The starting design was a 118-residue nanobody set against a largely helical surface of its target, a HigA-family addiction module antidote protein from Pseudomonadota.

Target sequence: MLMRAVHPGAVLKDELDELGITPTEFARQIDVPPNRISQIIAGKRAVTGDTALRFGHWFGTDPQFWLNLQSAYEIRVATKKAGHEIARLPVRAGAA

Starting design: QVQLQESGGGLVQAGGSLRLSCAASGSISSFDRTGWYRQAPGKEREFVAAIFSNGKLKYADSVKGRFTISRDNAKNTVYLQMNSLKPEDTAVYYCAVARFSVGITRYWGQGTQVTVSS

Co-folded model of the target and the binder:
Amino acid sequence: MLMRAVHPGAVLKDELDELGITPTEFARQIDVPPNRISQIIAGKRAVTGDTALRFGHWFGTDPQFWLNLQSAYEIRVATKKAGHEIARLPVRAGAA
Amino acid sequence: QVQLQESGGGLVQAGGSLRLSCAASGSISSFDRTGWYRQAPGKEREFVAAIFSNGKLKYADSVKGRFTISRDNAKNTVYLQMNSLKPEDTAVYYCAVARFSVGITRYWGQGTQVTVSS
Repeated sequence: MLMRAVHPGAVLKDELDELGITPTEFARQIDVPPNRISQIIAGKRAVTGDTALRFGHWFGTDPQFWLNLQSAYEIRVATKKAGHEIARLPVRAGAA
Repeated sequence: QVQLQESGGGLVQAGGSLRLSCAASGSISSFDRTGWYRQAPGKEREFVAAIFSNGKLKYADSVKGRFTISRDNAKNTVYLQMNSLKPEDTAVYYCAVARFSVGITRYWGQGTQVTVSS
């Protein structure tokens, strides 16, 4: 089953709410501007390598988790936007 | 998938102590977060305490200094030692684990009632 286009910020928001910590306090604890966290939560800013490392350190989990969420989100959004157009393009010719 | 079973709840007077246990049907060391939550009547479920895979511990402010989370990986069991209990600690306590893979998958126990009388 394909996941919905869920931005990693939605996952972050759910986790912070579950743990009872505000986005502003979380930003302080990982030493980033609060605006970075609020934009990620709003789905307006991508999670990058630096951010994934800070999230991984704080949560005690593999930072790759956050980049995987970002990658999946980007593919789902791109598929929704241009999937039909791309599907009509030629595939690599010949037998592989 | 994984089954979680809480035990150790009951009735206790204010100022007393209880120790909750949560037995898992699989390896709890394979989860990224193992923790305790609680839900009082008419309230939303709230976070109590957690152990993360790097060993980091987190507690809700309302229980800091009174509750201690721990785990025994060999027994696949997580514990919540609750001291200096207050009537506002009355709730159903749930054990939960989370796996961070394609997303966050959460598994919950059935809950154990803790009632603190004044």

Every structure and binding outcome here was a prediction from a modeled interface, not a measurement. Residues are numbered sequentially along each chain, without an antibody scheme.

The binder's Arg33 (CDR1) and Arg106 (CDR3) formed salt bridges with target Glu15 and Glu18, while framework Tyr37 hydrogen-bonded to Glu18 and framework Phe47 lay against target Leu19. In CDR2, Phe52 and Lys58 met target Phe59 and Trp58, respectively, and Ser53 and Asn54 hydrogen-bonded to the backbone of target Gly60. In CDR3, Phe100 covered target Thr61 and Phe65, Val102 reached target Met3, and Ile104 sat among target Val11, Glu15 and Phe65. This design was the current lead at the outset.

## Mutant 1

With p.Ile104Val, the complex was predicted to stay about as stable as before. Valine, one carbon smaller, kept the contact with target Glu15 but gave up packing against Val11 and Phe65, apparently at little cost. The mutation was not retained.

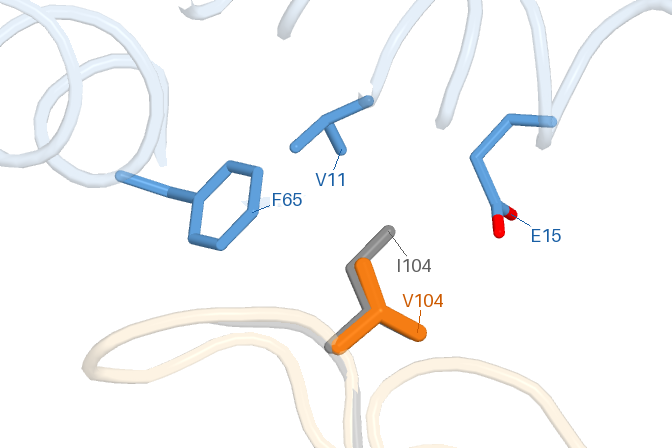
The p.Ile104Val site, with the old side chain in gray, the new one in orange, and target Val11, Glu15 and Phe65 in blue. In every panel, a dashed line is a polar contact in that particular model; the discussion ignores those that don't recur across predictions.

## Mutant 2

For the p.Ser101Arg mutant, predicted binding was worse than for the current lead. Serine had only grazed target Phe65, and with arginine the binder could not be placed reliably. A long, charged side chain may suit this spot poorly, although no contacts were available to confirm that.

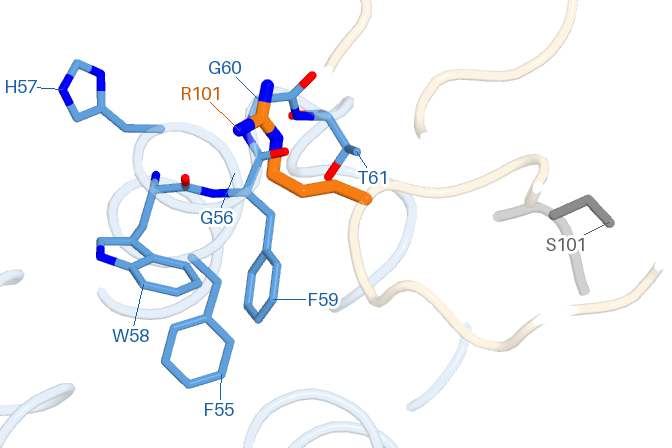
The p.Ser101Arg mutant laid onto the earlier pose, beside target Phe55 through Thr61.

## Mutant 3

The binder with p.Phe52Arg, p.Asn54Ile and p.Ser101Asn was predicted to underperform the current lead. The original residues had touched target Phe59, Gly60 and, faintly, Phe65, but the mutant had no dependable binding geometry. Replacing an aromatic contact with a charge was a plausible cost, though inseparable from the other mutations.

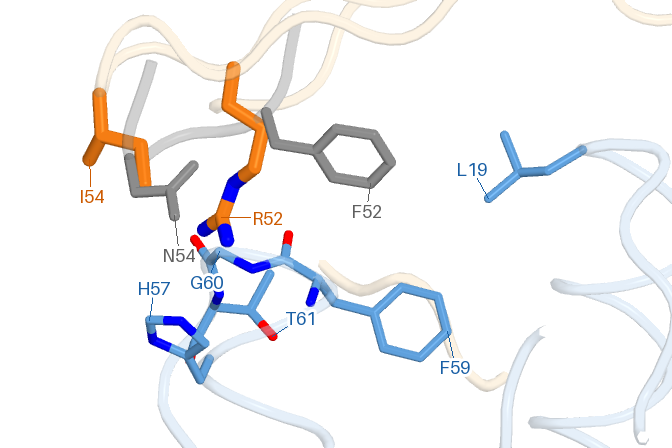
The p.Phe52Arg and p.Asn54Ile mutations overlaid on the earlier pose, near target Leu19, Phe59 and Gly60.

## Mutant 4

Applied together, p.Phe52Ala, p.Lys58Val and p.Ser101Ile were predicted to be detrimental to binding. The mutant's placement was uncertain. Shortening binder residues 52 and 58 may have removed their packing against target Phe59 and Trp58, but the isoleucine could also have contributed.

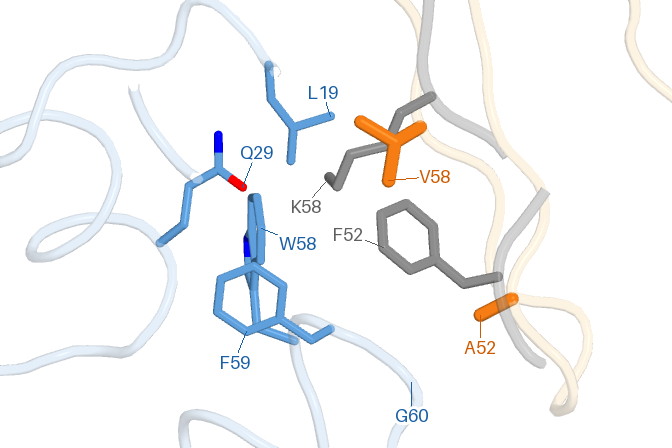
The p.Phe52Ala and p.Lys58Val sites, with target Leu19, Trp58 and Phe59.

## Mutant 5

According to the prediction, p.Ser53Gly, p.Ser101Phe and p.Ile104Val made the binder neither clearly better nor worse at holding the target, and none was kept. Gly53 lost the hydrogen bond to target Gly60, and Val104 again packed only against target Glu15, which binder Phe100 now reached too. Phe101 merely brushed target Phe65. Its acceptance suggested that bulk alone did not explain the earlier arginine result.

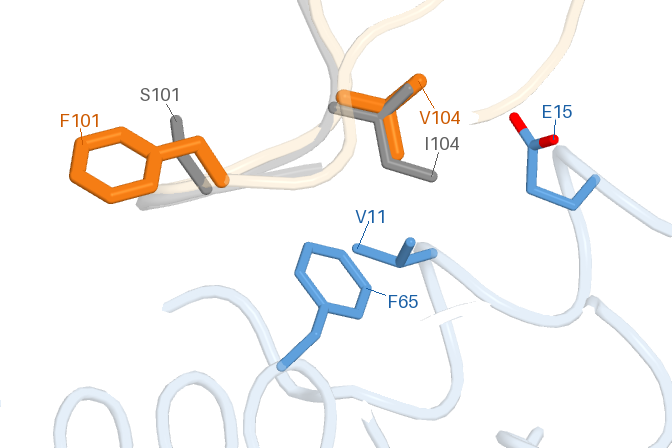
The p.Ile104Val and p.Ser101Phe sites, with target Val11, Glu15 and Phe65.

## Mutant 6

Our model suggested that p.Phe52Met, p.Ser53Phe and p.Lys58Arg hindered recognition of the target. The replaced residues had engaged target Phe59, Gly60 and Trp58, and no trustworthy arrangement emerged for their successors. Loss of binder Phe52 again accompanied a setback, without being isolated as its cause.

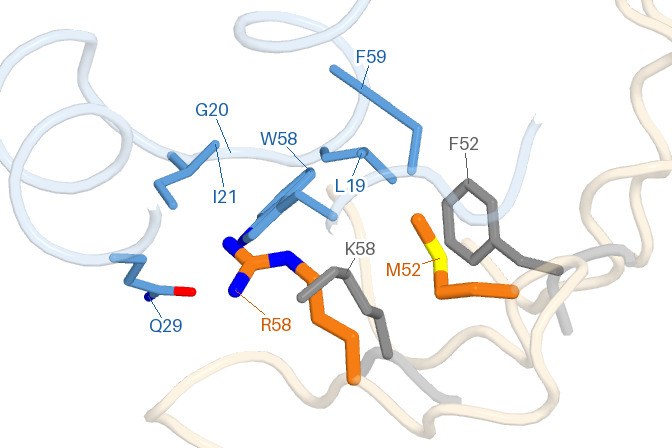
The p.Lys58Arg and p.Phe52Met sites, with target Leu19, Ile21, Trp58 and Phe59.

## Mutant 7

Owing to p.Asp32Asn, p.Lys56Arg and p.Ser101Gly, the modeled complex strengthened, and this mutant became the current lead. Asp32 had scarcely reached target Thr61, whereas Asn32 packed against it and hydrogen-bonded to the Gly60 backbone. Arg56 turned lysine's glancing contact with target Trp58 into packing and a backbone hydrogen bond. Gly101 remained marginal to target Phe65.

Elsewhere, binder Asn54 gained a hydrogen bond to the backbone of target His57, and binder Phe100 added contacts with target Glu15 and Phe59. Amide and guanidinium groups are good donors for exposed backbone carbonyls, which may explain the gain, but no single mutation could be credited.

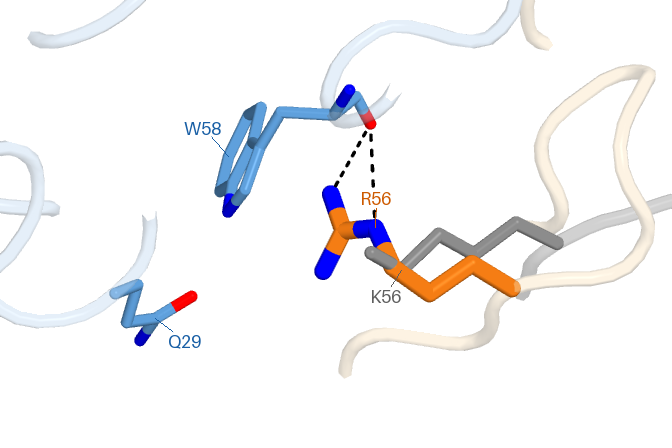
The p.Lys56Arg site, with target Gln29 and Trp58.

## Mutant 8

For the mutant combining p.Arg56Phe, p.Val102Leu and p.Ile104Val, computed binding was worse than for the current lead. Phe56 made no lasting target contact, Leu102 only skimmed target Leu69, and Val104 sat loosely by target Val11, Glu15 and Phe65. Because Val104 had been tolerated earlier, losing arginine's hold on target Trp58 was a likely, though unproven, contributor.

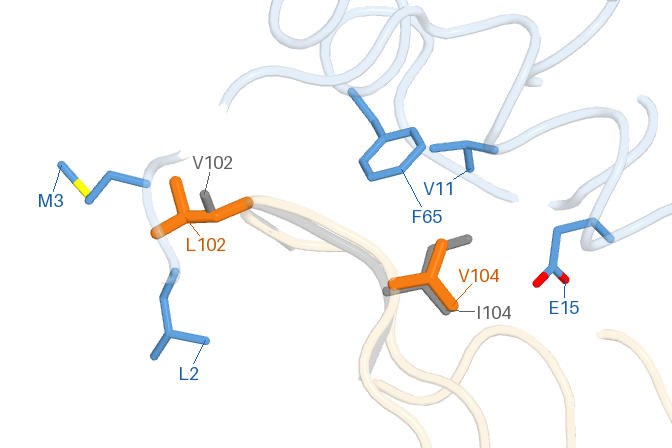
The p.Ile104Val and p.Val102Leu sites, with target Met3, Val11, Glu15 and Phe65.

## Mutant 9

The binder with p.Asn32Gln, p.Ser53Arg and p.Ile104Pro was predicted to fall far short of the current lead. It could not be positioned with confidence. Asn32 and Ser53 had both hydrogen-bonded to target Gly60, and proline restricts the backbone, so separate parts of the interface may have been disturbed at once.

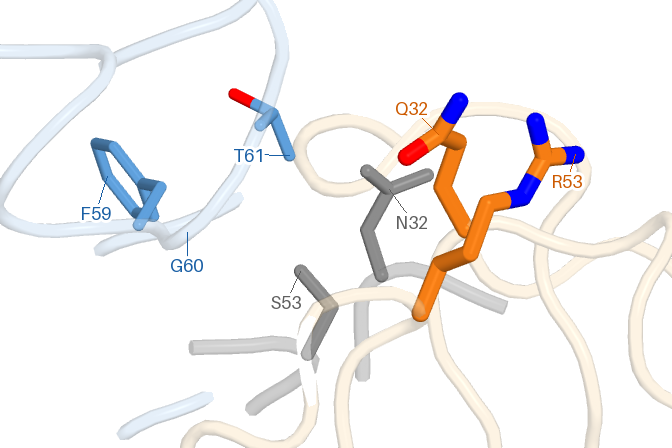
The p.Asn32Gln and p.Ser53Arg sites, with target Phe59, Gly60 and Thr61.

## Mutant 10

Applied to the current lead, p.Ile104His was predicted to harm binding. Isoleucine had rested against target Val11, Glu15 and Phe65, whereas the histidine mutant found no reliable placement. A flat, polar ring was probably a poor substitute for a branched hydrocarbon here.

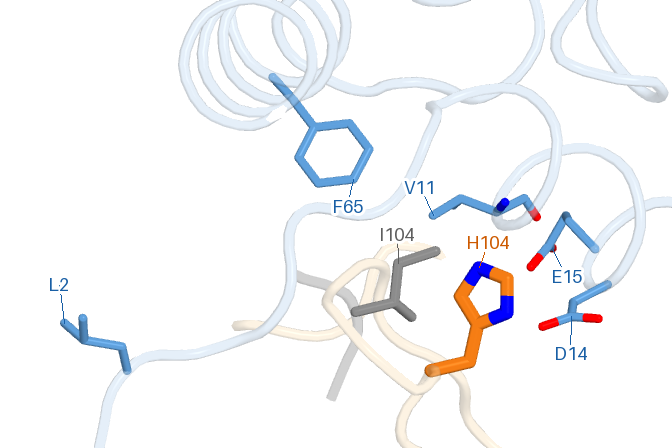
The p.Ile104His site, with target Val11, Asp14, Glu15 and Phe65.

## Mutant 11

According to the prediction, p.Phe52Val, p.Asn54Val and p.Phe100Asp made the binder far worse at holding the target. In the current lead, Phe52 covered target Leu19, Trp58 and Phe59, Asn54 bonded to the target's His57 backbone, and Phe100 spanned target Glu15, Phe59, Thr61 and Phe65. The new geometry was unresolved, but removing both rings and an amide while bringing a carboxylate near Glu15 could have combined lost contacts with repulsion.

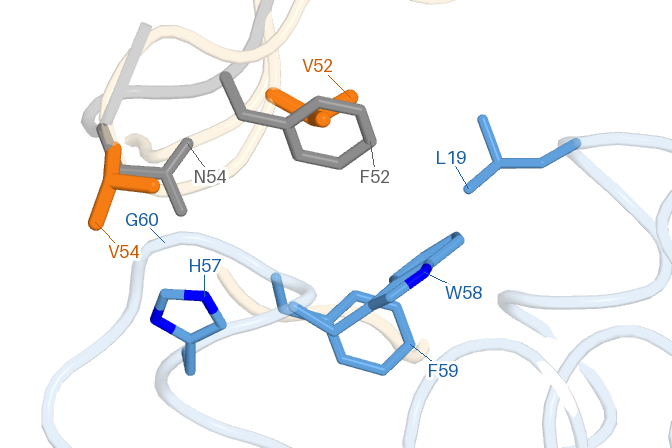
The p.Asn54Val and p.Phe52Val mutations overlaid on the earlier pose, near target Leu19 and His57 through Gly60.

## Mutant 12

Our model suggested that p.Lys58Leu greatly enhanced recognition of the target, and the mutation was carried forward. In the preceding lead, Lys58 had made only faint contact with target Leu19 and Ile21, but leucine packed against both. The gain belonged to this mutation alone, and probably came from offering a hydrophobic patch a nonpolar partner in place of a charged one.

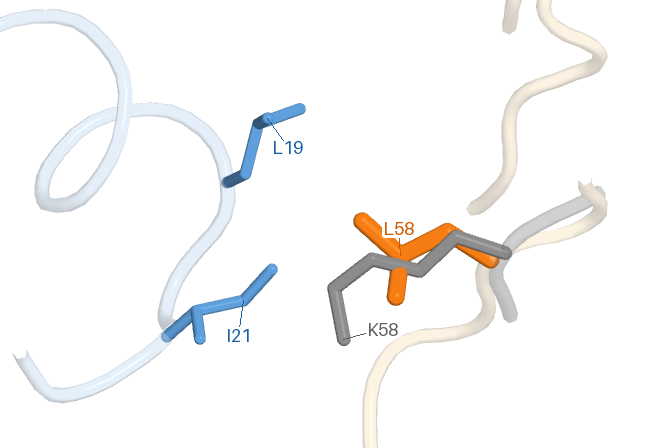
The p.Lys58Leu site, with target Leu19 and Ile21.

## Mutant 13

Owing to p.Arg106Lys, the complex was predicted to strengthen, and this mutant became the current lead. Lysine preserved the salt bridges with target Glu15 and Glu18 but lacked arginine's packing against Glu18, and binder Phe52 lost its packing against target Leu19. These contacts did not explain the improvement.

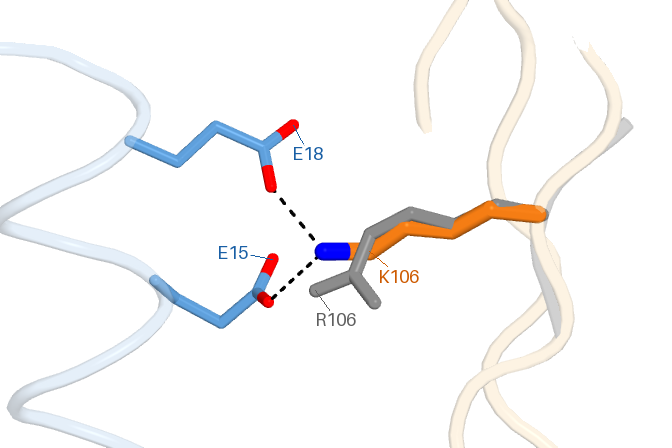
The p.Arg106Lys site, with target Glu15 and Glu18.

## Mutant 14

For the p.Ser53Ile mutant, predicted binding was essentially unchanged, so serine stayed. Isoleucine exchanged the hydrogen bond to the backbone of target Gly60 for packing against the same residue. Either the two interactions were of similar value or neither mattered much.

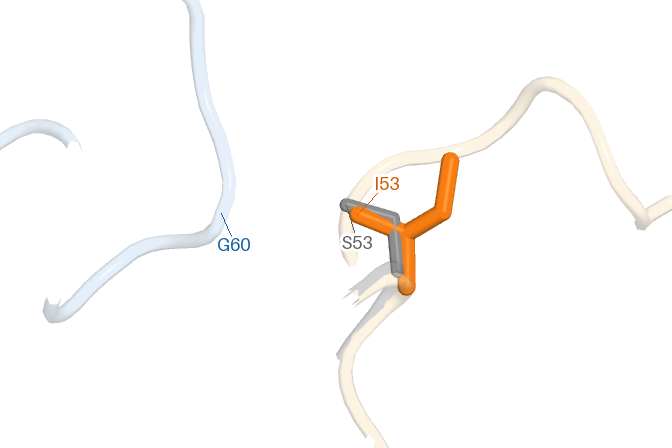
The p.Ser53Ile site, with target Gly60.

## Mutant 15

The binder with p.Val102Ser roughly matched the current lead in predicted binding and was not adopted. By this stage valine only brushed target Phe65 and Leu69, and serine brushed Leu69 alone. So peripheral a side chain presumably had little to lose.

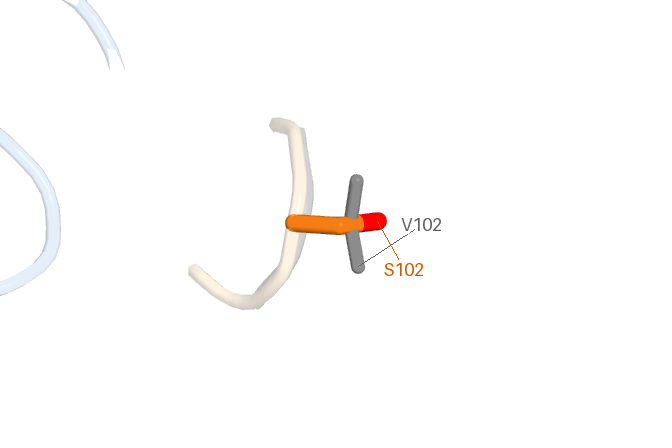
The p.Val102Ser site, with no target residue close enough to be drawn.

## Mutant 16

Applied again, now alongside Leu58 and Lys106, p.Ile104His was predicted to be detrimental to binding. Isoleucine had packed against target Glu15 and Phe65. Histidine packed against Val11 and Glu15 and hydrogen-bonded to the latter, while binder Phe52 and Phe100 gained contacts with target Leu19 and Trp66, respectively. The additions may not have repaid the loss of Phe65 packing and the cost of stripping water from a polar ring.

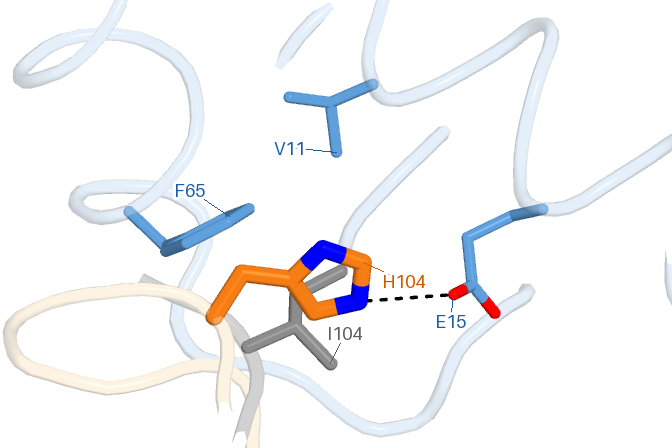
The p.Ile104His site, with target Val11, Glu15 and Phe65.

## Mutant 17

According to the prediction, p.Ile104Phe made the binder worse at holding the target. Phenylalanine kept the contact with target Glu15 but lost that with Phe65. Taken with the valine and histidine results, this suggested that the position favored a compact, branched shape, and that hydrophobicity alone was insufficient.

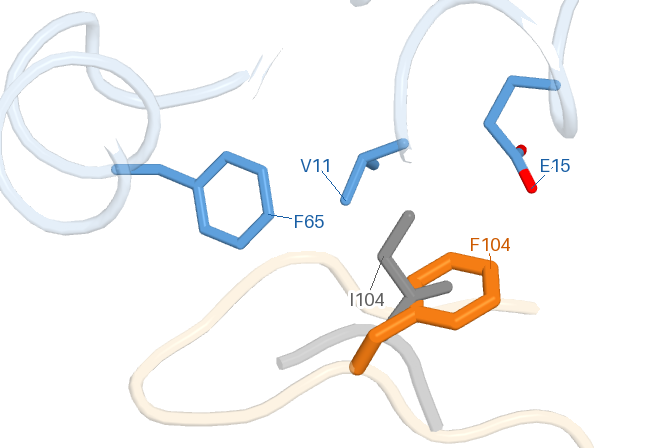
The p.Ile104Phe site, with target Val11, Glu15 and Phe65.

## The final design and its lessons

The best design was mutant 13, carrying p.Asp32Asn, p.Lys56Arg, p.Lys58Leu, p.Ser101Gly and p.Arg106Lys. It was predicted to bind far better than the starting design, and its interface was modeled with confidence.

Final design: QVQLQESGGGLVQAGGSLRLSCAASGSISSFNRTGWYRQAPGKEREFVAAIFSNGRLLYADSVKGRFTISRDNAKNTVYLQMNSLKPEDTAVYYCAVARFGVGITKYWGQGTQVTVSS

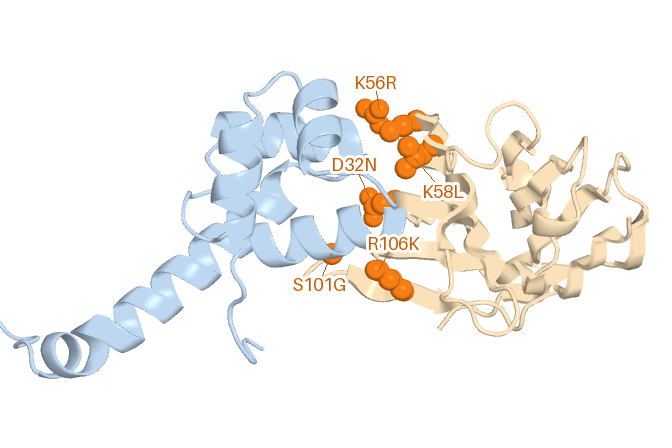
The whole final complex, with the target in pale blue, the binder in pale orange and the side chains that differ from the start as orange spheres.

The predictions favored a binder that matched three features of the target. The acidic pair Glu15 and Glu18 was met by positive charges from binder Arg33 and Lys106, with lysine preferred to arginine at 106, and by a hydrogen bond from binder Tyr37. The target backbone from His57 to Gly60 was met by hydrogen-bonding side chains, binder Asn32, Ser53, Asn54 and Arg56, although Asn32 and Arg56 were introduced only together with Gly101. The nonpolar surfaces called for hydrophobic partners, most clearly binder Leu58 against target Leu19 and Ile21. Binder Phe47 also covered Leu19, binder Phe52 met target Trp58 and Phe59, and binder Phe100 and Ile104 shared target Phe65.

Binder positions 53 and 102 tolerated some variation, and 104 accepted valine in the starting design. The predictions argued against arginine at 101 and aromatic rings at 104, even one that added a hydrogen bond. With less certainty, because other mutations always accompanied them, they also argued against replacements of binder Phe52, Asn54 and Phe100.